Student: How does a binder grip a surface where greasy side chains lie right beside charged ones? The target is the molybdopterin synthase small subunit from an unclassified Candidatus Bathyarchaeota, and the binder is a nanobody, numbered sequentially.

Target: MFDLRVKVKAYATIRDAIGASVEVRLHEGASVKDLLNELTRSHGKSSSERVLDQSGGLLPYVKLLVNGRDIDLLNRLETKLKDGDEVALFPPVGGG

Starting binder: EVQLVESGGGLVQAGGSLRLSCVASGIDSSSIIMAWYRQPPGNERDWVATIWGPVAFHADSVKGRFTVSRDNAKNTLYLQMNSLEPEDTATYYCWDTNHEIWGQGTLVTVSS

In silico complex, binder last:
């Protein structure tokens, strides 16, 4: 019955969409997937389109880190979160 | 092709310091997310630090002792390790998050 409090930090163009820092409350046992669903619900469709594709997965080349750890090296969207975790969202690598 | 080459490992006494380097080639690493991981003998690879531009993250076990940084002119990632402890003994790997490439590793041994 404990709520998890996760701080989401967004950078560059994602910061413009959802703000630089947002605290999200999730149910105990929540995953990154649950966090992304909650961000969509609380910030609406236009903001979520900067981060998520239509199926609820991360847009190509958007990177998500949990406490600095790339979820691609963890369980991706199934990665479990803990109270006080910091999630960082980075836009696609631009330029060339 | 993209390559990452770590260096700077060696044998050091507890309480000592080392600076590891990871030279990237085939990419401009200044705009990508780079990280250090370490694998203690007989254990799984464990996260140490991550950097993107001026933003850095460090594992709790190394906060205050290790500092990740980069020199964009040299396309090089650094890990400054201070106050080393025997439990810091591991092979240290450089990781390119965007291209999903590992370096070959550099061994750090901390003697008590």

Tutor: It has to cover the nonpolar surface without stranding charges away from water. All structures and binding outcomes here are computed, not measured.

Student: The starting binder is our working design. With Thr50Ser and Val55Tyr in CDR2, how does affinity compare?

Tutor: It is predicted to be lower. The binder's Thr50 hydrogen-bonds to the backbone of target Gly68, and its Val55 rests against target Tyr11. The variant cannot be placed reliably, so the cause is unclear.

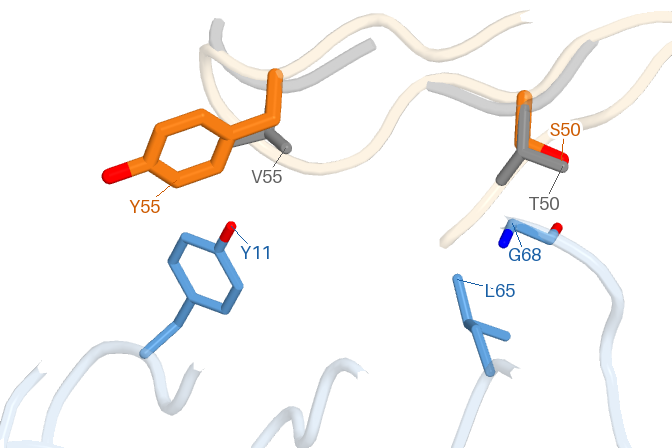
Thr50Ser and Val55Tyr overlaid on the earlier pose near target Tyr11, Leu65 and Gly68, with old side chains gray, new ones orange and target residues blue. Each close-up shows one of several predicted models, with close polar atoms joined by dashes; a bond that most other predictions lack is treated as absent in the text.

Student: Are Ile33Leu in CDR1 and Glu100Tyr in CDR3 likely to harm binding?

Tutor: No, they are predicted to help, and both enter the working design. Leu33 keeps isoleucine's contacts with target Lys63 and Phe90 and adds Leu65. Glu100 pairs with Lys63 but sits near the target's negative Asp72, whereas Tyr100 hydrogen-bonds to that aspartate. Better fit or relieved repulsion could explain the gain.

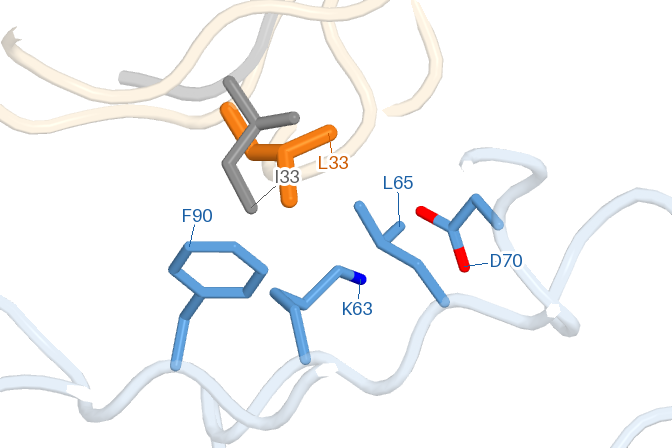
Ile33Leu with target Lys63, Leu65, Asp70 and Phe90.

Student: How do Ser31Asn in CDR1 and Thr97Ile in CDR3 affect the favorability of binding?

Tutor: It goes up in the prediction, and both are kept. Asn31 gives up serine's contact with target Val93. Ile97 retains a backbone hydrogen bond to target Lys63 and trades threonine's bond to Asp70 for close contact with both. Covering lysine's hydrocarbon stem may help, though target Leu65 loses contacts.

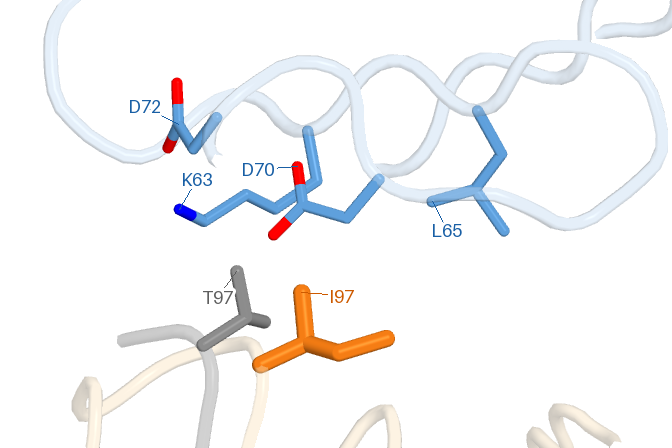
Thr97Ile with target Lys63, Leu65, Asp70 and Asp72.

Student: Does the binder attach better after Asn31Ser and Phe57Met?

Tutor: No, it is predicted to attach far less well, with no dependable pose. Asn31 has no lasting contact, while Phe57 in CDR2 lies against target Gly68. Earlier designs tolerate Ser31, so I suspect the lost ring, whose flat face suits glycine's exposed backbone.

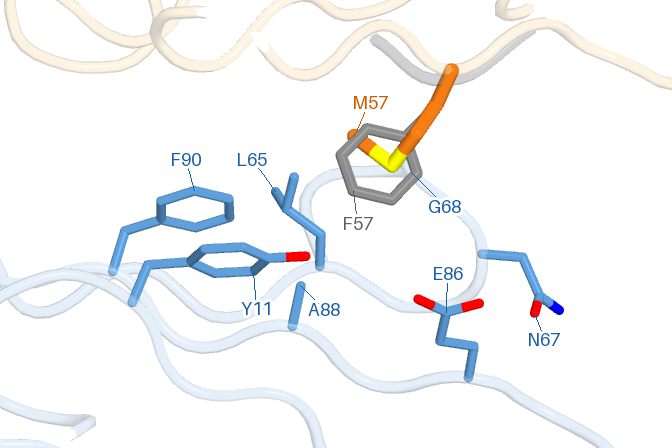
Phe57Met overlaid on the earlier pose near target Asn67, Gly68 and Glu86.

Student: I need something at least as good as the working design. Does Trp52Tyr with Asn98Trp clear that bar?

Tutor: No, it is predicted to fall short. In CDR2, Trp52 touches target Tyr11, Ala12 and Phe90; tyrosine drops Ala12, and the binder's Val55 loses Tyr11. In CDR3, Asn98 meets only target Val93, while tryptophan also reaches Tyr61, Lys63, Phe90, Pro91 and Pro92. More contact does not guarantee a better design.

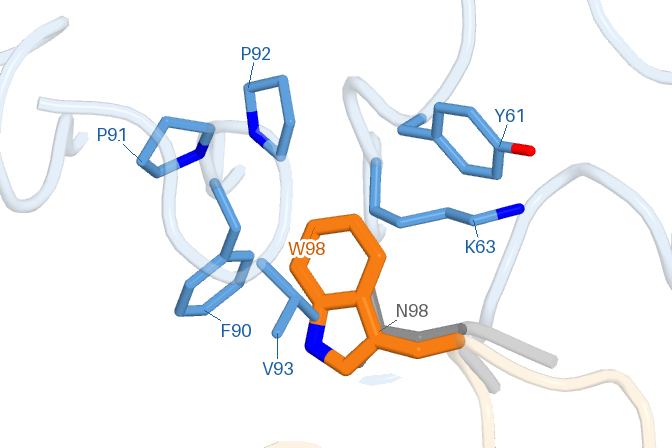
Asn98Trp with target Tyr61, Lys63, Phe90, Pro91, Pro92 and Val93.

Student: Where do Trp95Phe and Asn98Leu, both in CDR3, leave affinity?

Tutor: Far lower, by prediction. Trp95 covers target Leu73 along with the binder's framework residues Tyr37 and Trp102. A smaller ring might loosen that cluster, or leucine might suit target Val93 less than Asn98 does. With no trustworthy pose, I cannot say which.

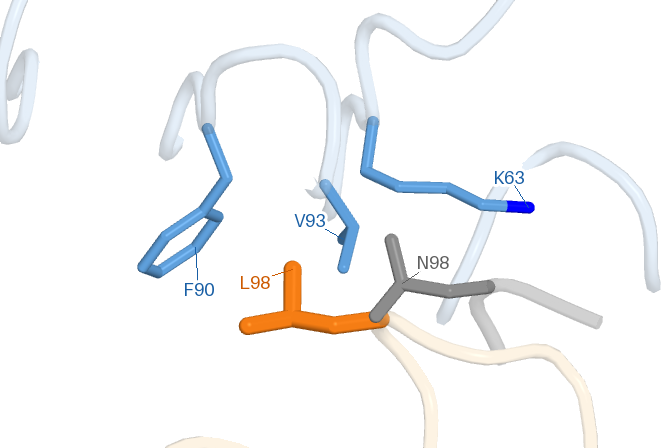
Asn98Leu with target Lys63, Phe90 and Val93.

Student: Would Trp52His with Tyr100Arg be harmful?

Tutor: Yes, the prediction suggests so. His52 keeps only target Phe90, losing Tyr11 and Ala12. Arg100 replaces tyrosine's hydrogen bonds to target Lys63 and Asp72 with a salt bridge to Asp72, but brings positive charge near Lys63 and Arg76. Either mutation could be responsible.

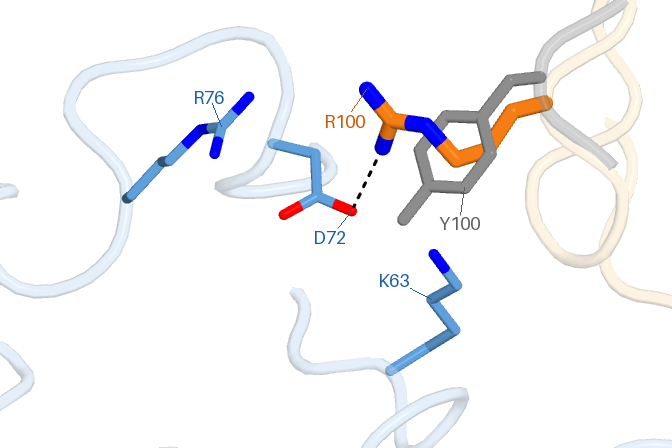
Tyr100Arg with target Lys63, Asp72 and Arg76.

Student: What happens to the favorability of binding with Leu33Ala and Ile97Val?

Tutor: It drops sharply in the model, and the pose becomes uncertain. Leu33 and Ile97 both lean on target Lys63, and also on Phe90 and Asp70 respectively. Shortening both plausibly leaves a gap.

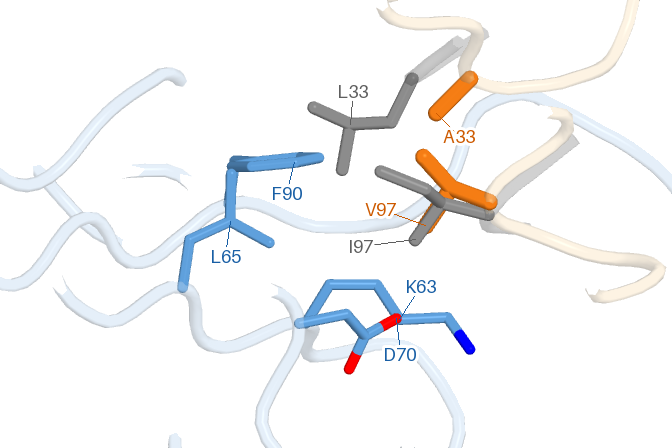
Leu33Ala and Ile97Val with target Lys63, Leu65, Asp70 and Phe90.

Student: Do Leu33Pro and Ile97Thr make it attach better?

Tutor: No, predicted attachment is much weaker. Pro33 still touches target Phe90, and Thr97 keeps Asp70 and the backbone bond to Lys63, but neither nestles against that lysine any more. This fits a need for nonpolar bulk there, though proline may also strain the backbone.

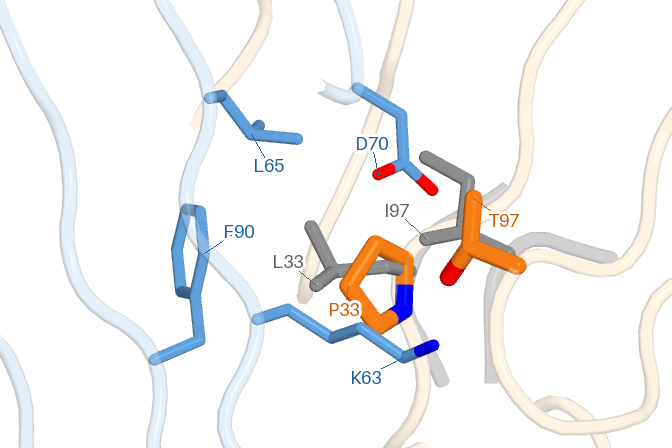
Leu33Pro and Ile97Thr with target Lys63, Leu65, Asp70 and Phe90.

Student: Does Ser29Val with Trp52Phe at least match the working design?

Tutor: No, it is expected to fall short. Position 29 in CDR1 stays clear of the target either way. Phe52 holds target Phe90 but loses Tyr11 and Ala12, so the smaller ring is the likelier cause.

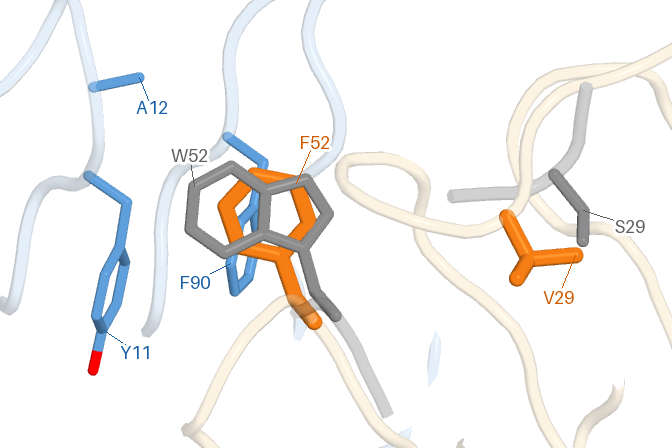
Ser29Val and Trp52Phe with target Tyr11, Ala12 and Phe90.

Student: How does affinity compare with Phe57Tyr and Tyr100Arg?

Tutor: It is predicted to be higher, and both join the working design. Tyr57 stays on target Gly68, adds Asn67 and hydrogen-bonds to Glu86. Arg100 loses tyrosine's bonds and sits near the target's positive Arg76, while framework Trp47 loses its backbone bond to Gly68. The new hydroxyl is the most plausible benefit, but it is not tested alone.

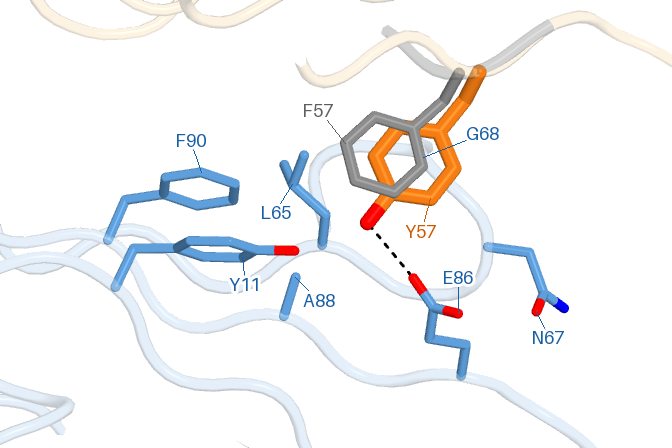
Phe57Tyr with target Asn67, Gly68 and Glu86.

Student: Are Val55Asp and Asn98Phe likely to hurt?

Tutor: Yes, they are predicted to. Asp55 swaps nonpolar contact with target Tyr11 for a hydrogen bond and forms a salt bridge with Lys9. Phe98 adds target Lys63 and Phe90 to Val93. Despite gains elsewhere, the binder's Ile32 loses Val93 and Leu33 loses Lys63, so the ring may be displacing its neighbors.

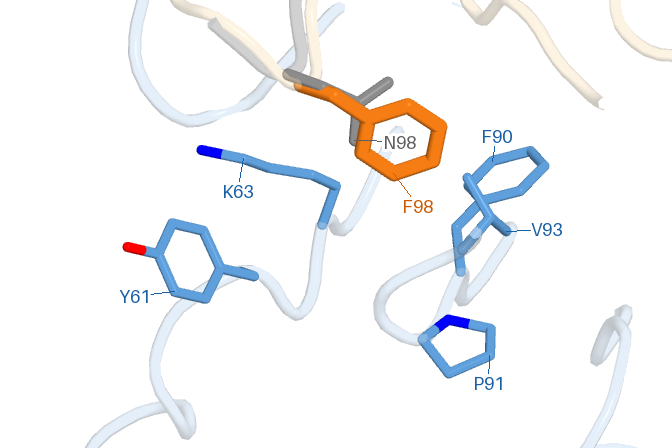
Asn98Phe with target Tyr61, Lys63, Phe90, Pro91 and Val93.

Student: How do Trp52Phe and Val55Asp together affect favorability?

Tutor: The computed favorability falls steeply. Phe52 keeps target Tyr11 and Phe90 and adds Leu65 and Ala88, Asp55 again bonds to Lys9 and Tyr11, and the binder's Ile32 loses Val93. These contacts hardly explain so large a drop, though every variant replacing Trp52 fares worse.

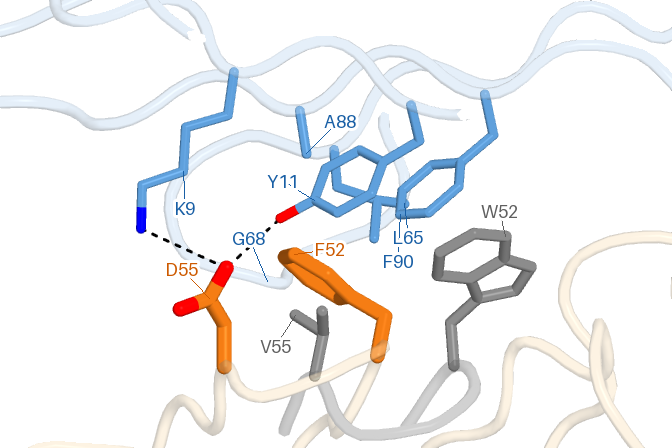
Trp52Phe and Val55Asp with target Lys9, Tyr11, Leu65, Ala88 and Phe90.

Student: Is attachment better with Val55Asp and Tyr57Trp?

Tutor: No, it is predicted to be about as before, so the working design stands. Asp55 still touches target Tyr11 and adds a hydrogen bond to it. Trp57 reproduces tyrosine's contacts with target Asn67, Gly68 and Glu86, presumably donating from its ring NH. So Asp55 is tolerated in this pairing.

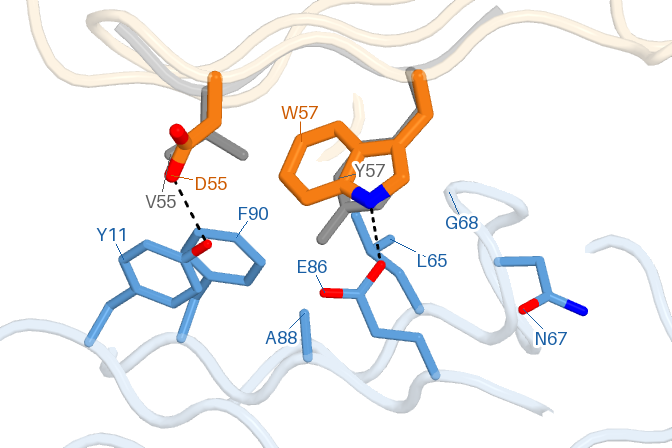
Val55Asp and Tyr57Trp with target Tyr11, Asn67, Gly68 and Glu86.

Student: Does Tyr57Trp with His58Tyr meet the working design's standard?

Tutor: Yes, it is predicted to match it, but does not replace it. Trp57 again preserves tyrosine's contacts and adds target Leu65, while the binder's Val55 loses Tyr11. Neither residue at CDR2 position 58 engages the target steadily.

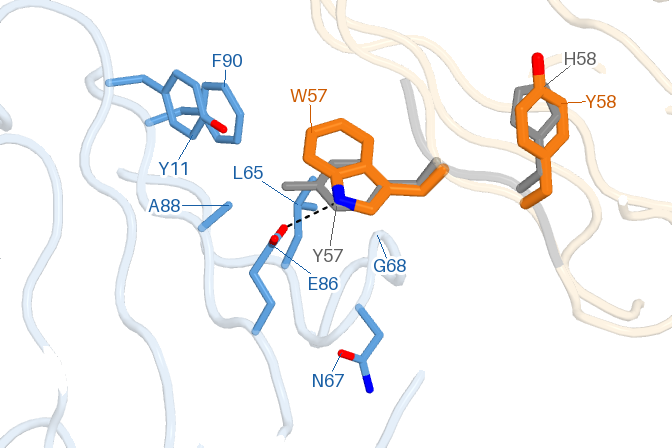
Tyr57Trp and His58Tyr with target Leu65, Asn67, Gly68 and Glu86.

Student: What affinity should I expect with Ile32Tyr and Val55Asp?

Tutor: A much lower predicted affinity. Ile32 in CDR1 touches target Val93, and tyrosine loses that contact. Asp55 leaves target Tyr11 for a salt bridge with Lys9. Since aspartate is tolerated alongside Trp57, I suspect Tyr32, though both could contribute.

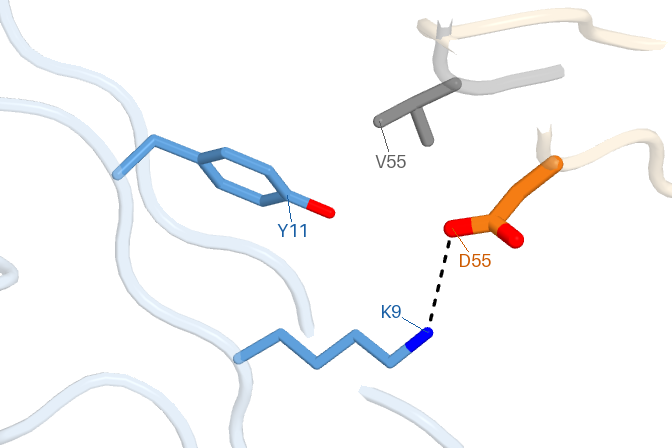
Val55Asp with target Lys9 and Tyr11.

Student: Which design comes out best overall?

Tutor: The one carrying Ser31Asn, Ile33Leu, Phe57Tyr, Thr97Ile and Glu100Arg. It is predicted to bind far better than the start, with moderate confidence in its interface.

Final binder: EVQLVESGGGLVQAGGSLRLSCVASGIDSSNILMAWYRQPPGNERDWVATIWGPVAYHADSVKGRFTVSRDNAKNTLYLQMNSLEPEDTATYYCWDINHRIWGQGTLVTVSS

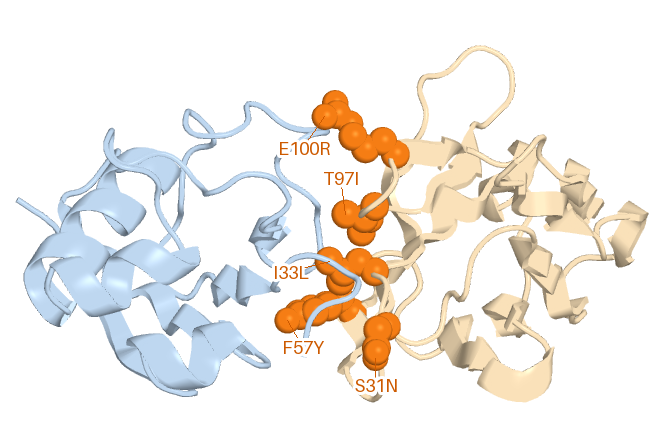
The whole final complex, target pale blue and binder pale orange, with side chains that differ from the start as orange spheres.

Student: So what does this target want from a binder?

Tutor: The predictions favor Leu33 and Ile97 as nonpolar cover for target Lys63, and Trp52 against target Tyr11 and Phe90. At binder position 57 they favor an aromatic hydrogen-bond donor, tyrosine or tryptophan, lying over target Gly68 and reaching Glu86. The best design also keeps Ile32 on target Val93, Thr50 bonded to Gly68, and Tyr37, Trp95 and Trp102 around Leu73. Tyrosine and arginine both appear in improved designs at position 100.

They disfavor variants that shrink binder positions 33, 52, 95 or 97, or enlarge 32 or 98, and a salt bridge to target Lys9 brings no evident gain. Because the mutations come in pairs, each single-residue preference remains an inference.